# Editing a minibinder against a BFN domain-containing protein

A cysteine sits midway across the site, on a strand whose backbone offers hydrogen bonds to a partner. It belongs to the target, a BFN domain-containing protein from Planctomycetota, for which a 68-residue minibinder was designed. Nothing was measured in a lab: all structures were predicted, and each effect was judged from the modelled interface.

Target sequence: MSKDGQQDKFRLGFLTEIRIGERGYVGGLLVTNHLGRPLEFQCTAPVKPNRTQEILYGPTLETFLLAELIGRTLVEKIGVKPHLVLVEREELLELRRHINVPVACLVESLPSDQAGIGLGRQSVIWHSEFKDDGTTIKEGTKCITADADLSEPFQRVRDALSEALGTGSPPQTPTANPAPTNRDAA

Starting binder: NVEPEGPFGPGTIKIIMIIDEDASLEEIKEEIKEFAEFLFENNPKLEKLTFRFEYKGKKYKEEIERKN

Modelled complex:
Amino acid sequence: MSKDGQQDKFRLGFLTEIRIGERGYVGGLLVTNHLGRPLEFQCTAPVKPNRTQEILYGPTLETFLLAELIGRTLVEKIGVKPHLVLVEREELLELRRHINVPVACLVESLPSDQAGIGLGRQSVIWHSEFKDDGTTIKEGTKCITADADLSEPFQRVRDALSEALGTGSPPQTPTANPAPTNRDAA
Amino acid sequence: NVEPEGPFGPGTIKIIMIIDEDASLEEIKEEIKEFAEFLFENNPKLEKLTFRFEYKGKKYKEEIERKN
């Protein structure tokens, strides 16, 4: 253990995924310290729903796959634990129900009627049912500089997954499931 | 003092599998074989794959090397 605590002030997890055609989703989790230095990176094999899951989850299937199956597994298996897990889509805040660390969603700007804070060059919101997470997030992220670009690490994760899995083209556009959840942004 | 740990090295990929608990171990190993073949076909420099998973409370590690 280090007495200087330099790399232990606060650790961020960046959780995202790529789709590999019909094989499904591959998830990635990058954990960094407060300065953005990588500490650990883990990925999954492709995850595809079985027929029962497709039927039971319906329009919530993608959230189940990305949050409950992929996100929970990666957070549970990673050795260097994040203090805060960041996601890029609001529906993935549901991950918070399955792990013991706060989850926040990166947004471009805070809606006036929603709890959140500025973080680096972006803003974050968290799950409305976990109101105490706001205090934890605010206190822990004080060491993050205002000029930090918190969207950039997600692209690094996706790039690493794509390079390692040989998907030089983007994963096939799976337009068979039109899920326009982002159209209902408040 | 902490070195990054990741799934990718020279000619090697390490992968966490998420297991359908209704699958048999034989079905899991067949899925590994099929995905390994896909990765080897799409990554000419790839020589070795390591799959890690838990199944019915036990931890497994399957290593597959490219065949000549």

Initially, the binder's first strand paired with the target backbone at that cysteine, C43, and at A45. Target helices carrying I70, T73, K77, A164 and L165 flanked the pairing. Each round edited the parent sequence, meaning the best design up to that point, and was compared with it.

## Round 1: I18->R

Binder I18, in the loop after the first strand, rested against target T44, V47, L69, I70 and T73. The edit greatly impaired predicted binding, and the parent sequence stayed. The variant could not be placed reliably. Arginine probably brought too much length and charge to a largely nonpolar patch.

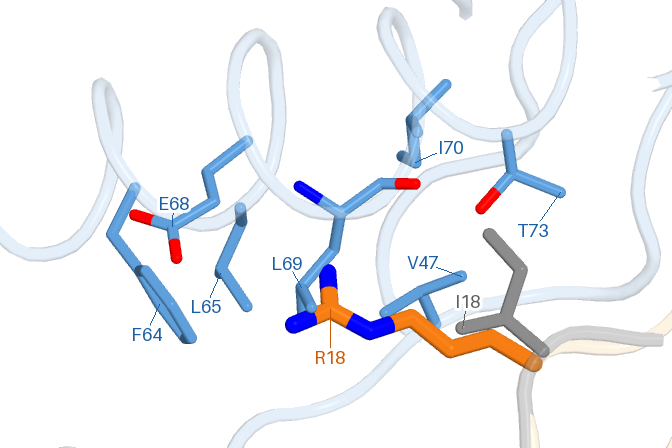
I18->R laid onto the earlier pose near target V47, L69, I70 and T73, with the old side chain gray, the new one orange and target residues blue. Each close-up shows one of several predicted models, with close polar atoms joined by dashes; the text follows the consensus of the predictions, so the two can differ.

## Round 2: F35->R

F35, on the binder's helix, lay against target P46. Arginine there likely made a looser binder, by prediction, and was dropped. No dependable pose emerged. Aromatic rings stack well against proline, and a flexible, charged side chain was presumably a poor substitute.

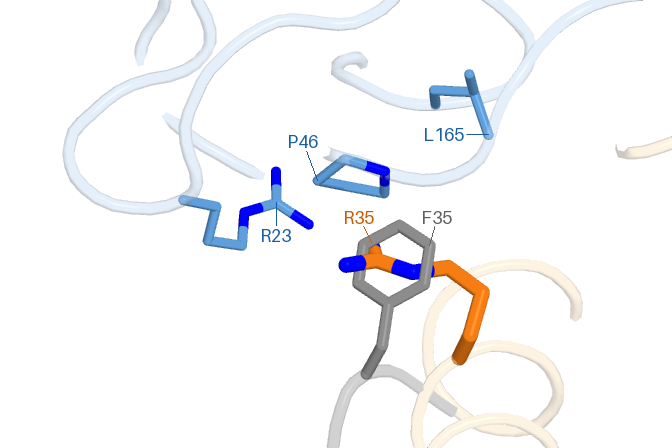
F35->R with target R23, P46 and L165.

## Round 3: I18->E

This edit put an acid in place of the binder isoleucine that touched target V47, L69 and I70. The modelled grip loosened sharply, and I18 stayed. The binding mode was again uncertain. Both charges had now fared badly, suggesting that the patch favored a hydrocarbon side chain.

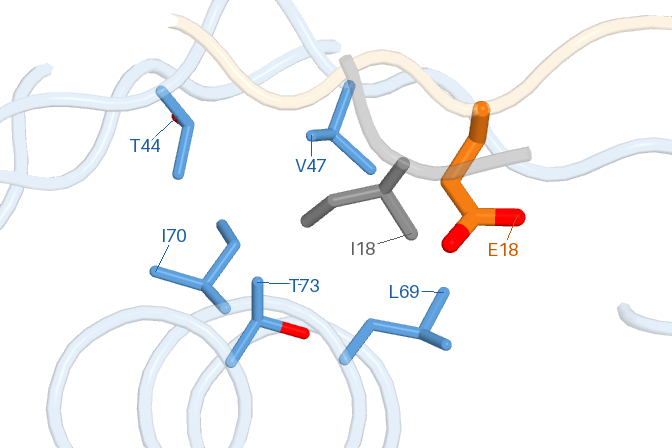
I18->E with target T44, V47, L69, I70 and T73.

## Round 4: K14->T, E34->F, E54->Q

On the binder, K14 grazed target C43, E34 made no lasting contact, and E54 formed a salt bridge with target K77. Against the parent sequence, the variant was computed to be roughly equivalent and was not kept.

T14 brushed target Q42 and C43, F34 stayed clear, and Q54 only grazed K77. The pose shifted, bringing binder I16 onto target L74, and binder F35 and F38 onto L165. That packing may have offset the lost salt bridge.

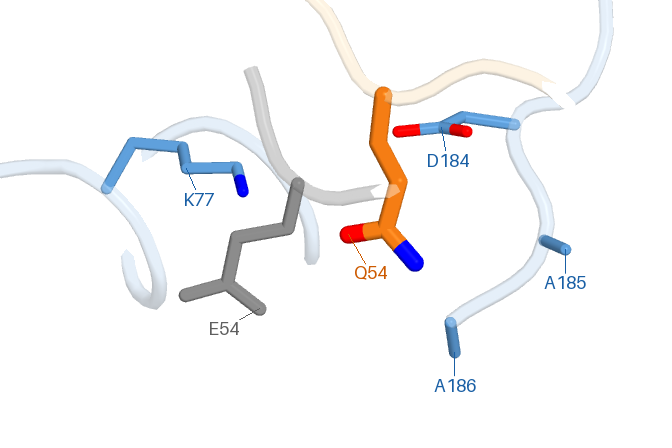
E54->Q with target K77 and residues D184 to A186.

## Round 5: E3->N, I16->H, F35->S, R52->M

Binder E3 skimmed target L39, while I16 leaned on Q42 and K77 and made backbone hydrogen bonds with C43 and A45. Binder F35 covered P46, and R52 hydrogen-bonded to Q42. The variant showed a large loss of predicted affinity and was discarded.

It had no trustworthy pose. Polar replacements for I16 and F35 were plausible causes, but the edits could not be separated.

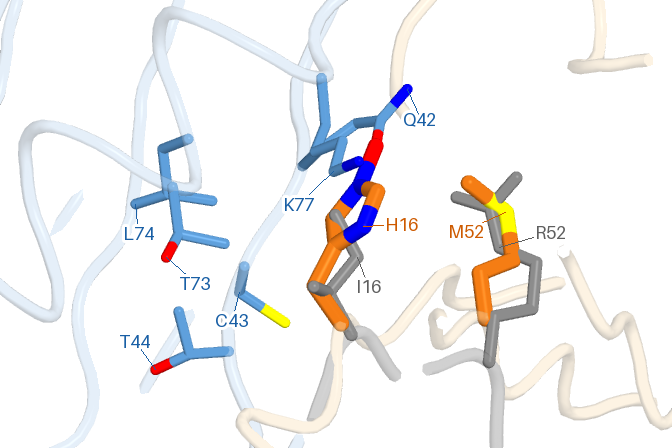
I16->H and R52->M with target Q42, C43, T44 and K77.

## Round 6: E5->L, I15->W, I16->V, I18->S

Binder E5 lightly touched target L39, I15 lay on T44 and A45, I16 paired with the target strand, and I18 occupied the patch around I70. Together the edits severely weakened predicted binding, and none was retained.

The complex was too uncertain to read. Serine may have left the nonpolar patch uncovered, consistent with the earlier results at position 18, and tryptophan may have crowded the strand.

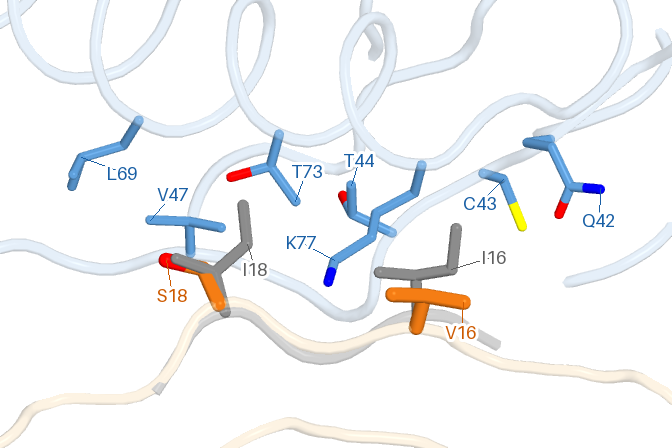
I18->S and I16->V laid onto the earlier pose beside target Q42, T44, V47, T73 and K77.

## Round 7: E3->K, I16->V, E34->Y, L39->V

Binder E3 grazed the target, I16 touched Q42 and K77, E34 was free, and the binder's L39 met target L165. The result was expected to bind more loosely than the parent sequence, which remained.

In a shifted pose, V16 kept its backbone bonds and added T73 and L74, while K3 and Y34 made no stable contact. Binder K14 gained a salt bridge to E40 and a backbone bond to C43, and F35 reached L165. V39, however, only skimmed A164 and L165. Its shorter reach may have outweighed those gains.

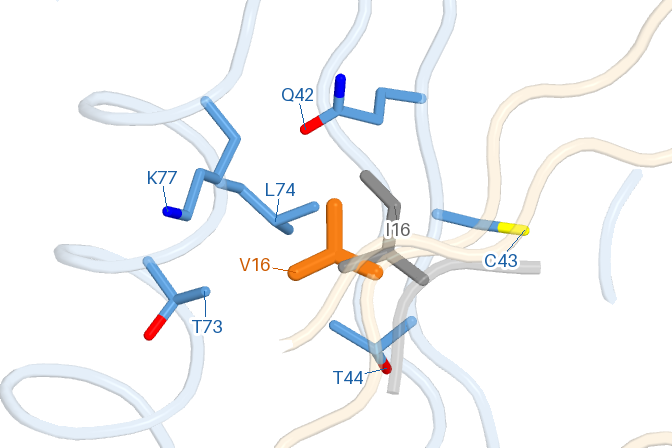
I16->V with target Q42, T73, L74 and K77.

## Round 8: E3->D, E5->F, I16->V, L39->I

Binder E3 and E5 brushed target L39, I16 sat against Q42 and K77, and binder L39 touched L165. The predicted grip was about unchanged, so the edits were left behind.

D3 and F5 lay clear of the target. V16 retained its backbone bonds and K77, and I39 held L165, joined by binder F38. As the pose moved, binder P7 left target F41, and F8 left A160 and A164. Valine thus seemed tolerable at 16, making it an unlikely sole cause of the earlier losses.

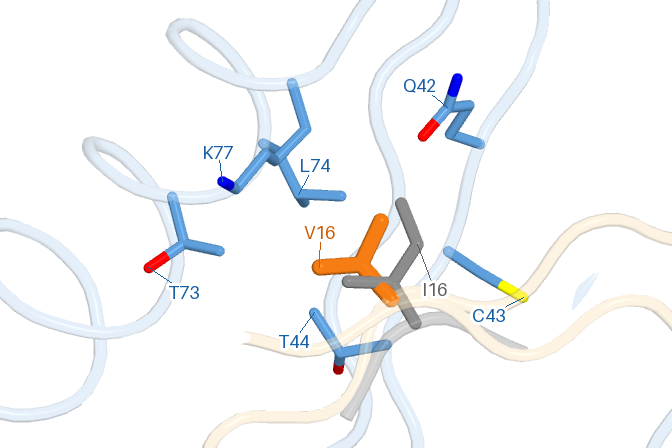
I16->V with target Q42, C43, T44 and K77.

## Round 9: F38->L

F38, on the binder's helix, rested on target R23. Leucine was computed to be about equivalent and was not adopted. L38 met L165 instead, as did F35, in a shifted pose. Binder V2 and D20 gained packing against P38 and N50, while I15 lost T44 and I16 lost Q42. The ring appeared replaceable by another nonpolar group.

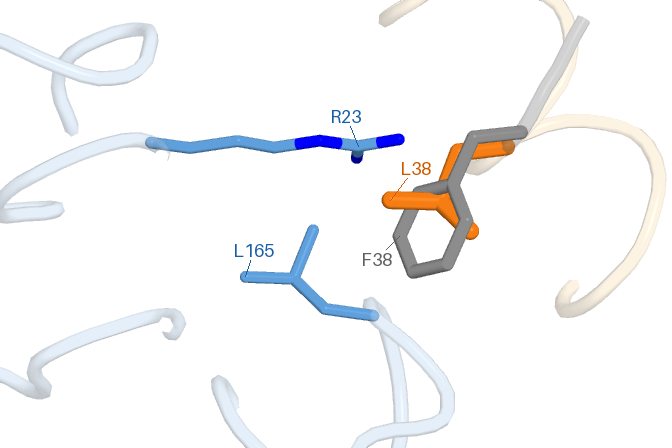
F38->L with target R23 and L165, the old binder laid onto the new pose.

## Round 10: V2->T, M17->I, E34->Y

Binder V2 and M17 made glancing contact with target L39 and A45, respectively, and E34 had no regular partner. The variant lost predicted affinity and was set aside. It gave no reliable pose, and those sparse contacts did not explain the loss. E34->Y had appeared in round 7 too, but never alone.

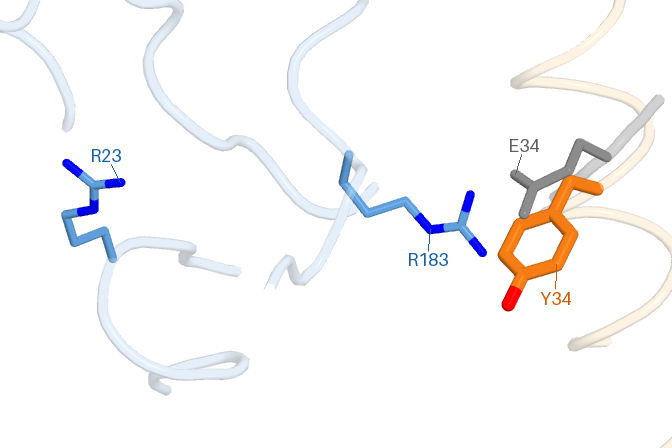
E34->Y with target R23 and R183.

## Round 11: V2->S, G6->K, I15->P, F35->H

Binder V2 and G6 grazed target L39 and F41, I15 lay on T44 and A45, and F35 met P46. These edits badly impaired modelled binding and were rejected.

No credible placement was found. Proline lacks a backbone NH and could have distorted the pairing strand, while histidine was another polar replacement for F35. Either might have contributed.

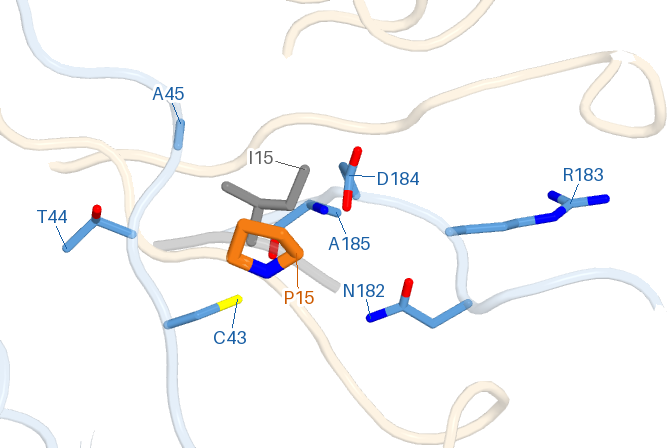
I15->P with target C43, T44 and A45.

## Round 12: K59->E

K59, on the binder's third strand, had no persistent target contact. Glutamate there made a tighter binder in the prediction, and this variant became the parent sequence. E59 formed a salt bridge with target K77. Reversing the charge probably replaced mild repulsion with attraction, a gain attributable to this edit alone.

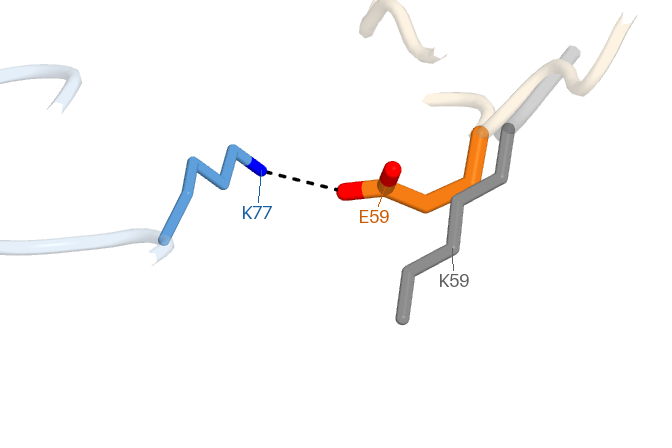
K59->E with target K77.

## Round 13: I13->K

I13, on the binder's first strand, touched target A164. The predicted grip loosened, so isoleucine stayed. K13 found no lasting partner, although the pose shifted and binder F38 reached L165. A charged side chain probably suited this nonpolar surroundings less well than a hydrocarbon one.

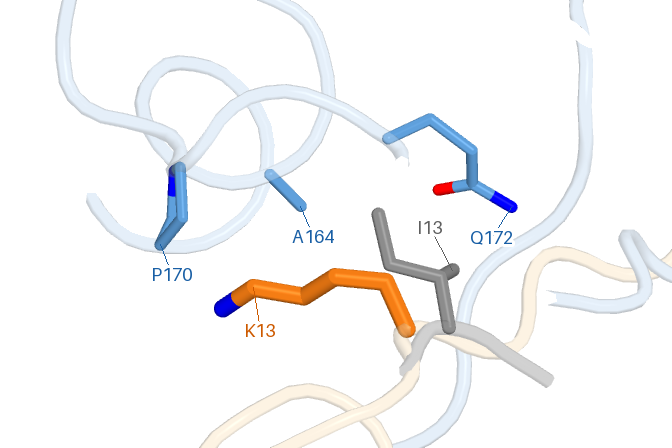
I13->K with target A164, P170 and Q172.

## Round 14: F8->I

Binder F8, in the N-terminal loop, lay against target F41, A160 and A164. Computed binding came out about level with the parent sequence, which was kept. I8 held on to F41 but let go of the alanines. As in round 8, those alanine contacts seemed to contribute little.

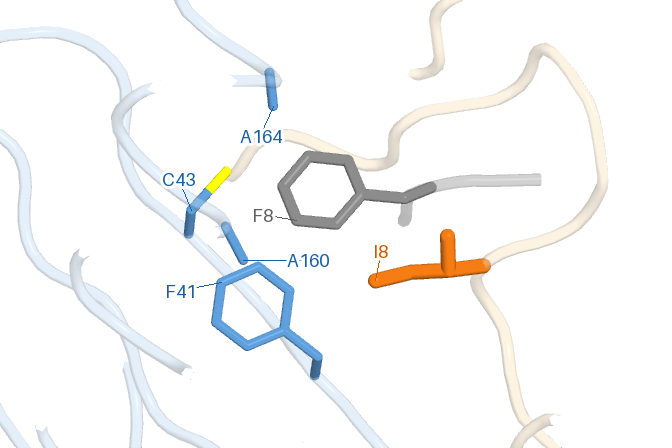
F8->I with target F41, C43, A160 and A164.

## Round 15: G9->E, I13->L, K14->S

Binder G9 was free of the target, I13 touched A164, and K14 brushed Q42 and C43. The variant gained predicted affinity, and all its edits were carried forward.

E9 remained free, L13 only grazed C43 and A164, and S14 hydrogen-bonded to Q42. In the shifted pose, binder N43 met A164 and R52 bonded to the backbone of K77. The short serine may have let the strands settle together, though no edit was isolated.

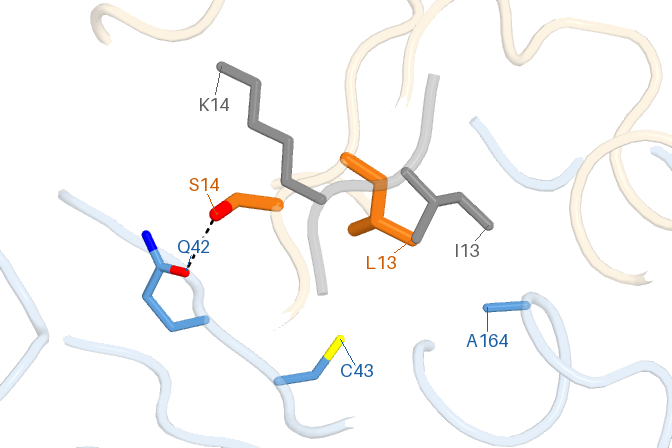
I13->L and K14->S with target Q42, C43 and A164.

## Round 16: I15->V, I19->P, N43->A, K45->Y

Binder I15 now rested on target A45, and binder N43 touched A164 and hydrogen-bonded to its backbone. Binder I19 and K45 had no settled contacts. The combination improved predicted binding and became the parent sequence.

V15 covered T44 and A45, P19 stayed clear, and binder A43 kept the packing on A164. Binder Y45 lay against E163 and took over the bond to the A164 backbone. The pose shifted: binder L13 and S14 engaged C43, M17 settled on A45, and I18 lost L69. Tyrosine's ring and hydroxyl plausibly helped, but the credit belonged to the set.

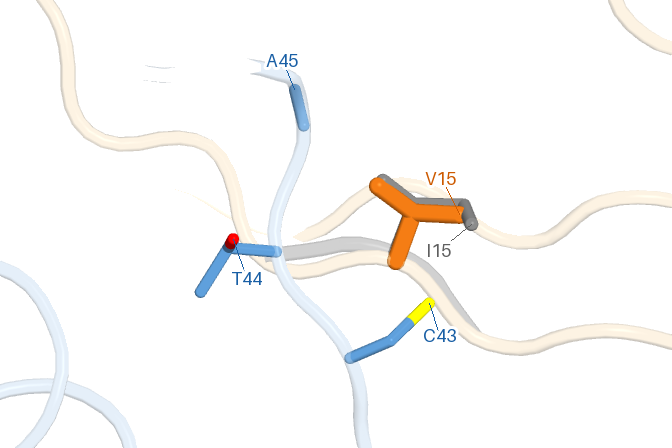
I15->V with target C43, T44 and A45.

## Round 17: V15->I

Binder V15 lay on target T44 and A45. Restoring isoleucine was predicted to bind about as tightly, so valine stayed. I15 made the same contacts, and binder P7 picked up target L39. Either branched side chain seemed to fit, suggesting that the previous gain came from the other edits.

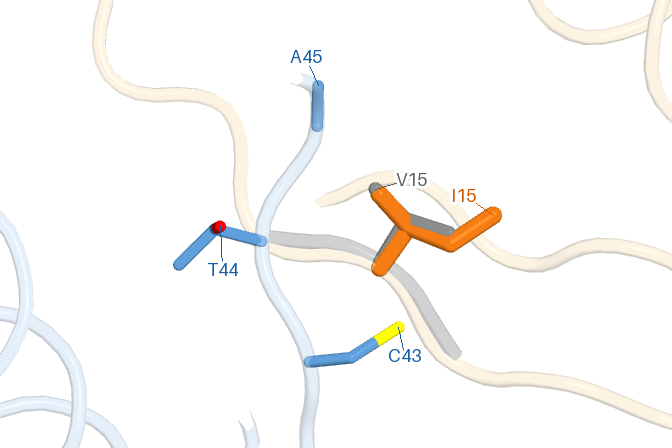
V15->I with target C43, T44 and A45.

## The resulting design

The best design came from round 16. It carried G9->E, I13->L, K14->S, I15->V, I19->P, N43->A, K45->Y and K59->E, and was predicted to bind far better than the start, with a confidently modelled interface.

Final binder: NVEPEGPFEPGTLSVIMIPDEDASLEEIKEEIKEFAEFLFENAPYLEKLTFRFEYKGKEYKEEIERKN

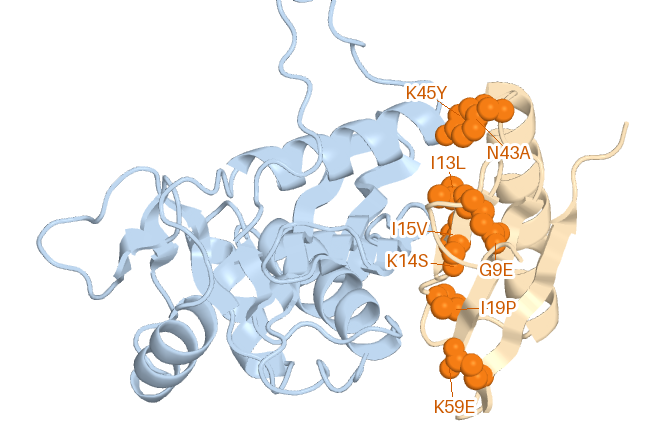
The whole final complex, with the target pale blue, the binder pale orange and side chains that differ from the start as orange spheres.

## What this target wants

The predictions favored a binder strand paired with target C43 and A45 through the backbone of binder positions 14 and 16, with isoleucine or valine at 15 and 16. Beside it, they favored isoleucine at binder 18 against target T44, V47, I70 and T73, phenylalanine at 35 over P46, and a nonpolar residue at 13. Binder 38 tolerated phenylalanine or leucine, and 8 phenylalanine or isoleucine.

Among polar contacts, the clearest predicted gain came from glutamate at binder 59, which joined E54 in pairing with target K77. Serine at binder 14, bonding to Q42, and tyrosine at 45, reaching E163 and A164, belonged to improved designs but were never tested alone.

The predictions argued most strongly against charge at binder 18, and also against arginine at 35 and lysine at 13. With less certainty, because the edits came in groups, they disfavored proline or tryptophan at 15, histidine at 16, serine at 18, serine or histidine at 35, tyrosine at 34 and valine at 39.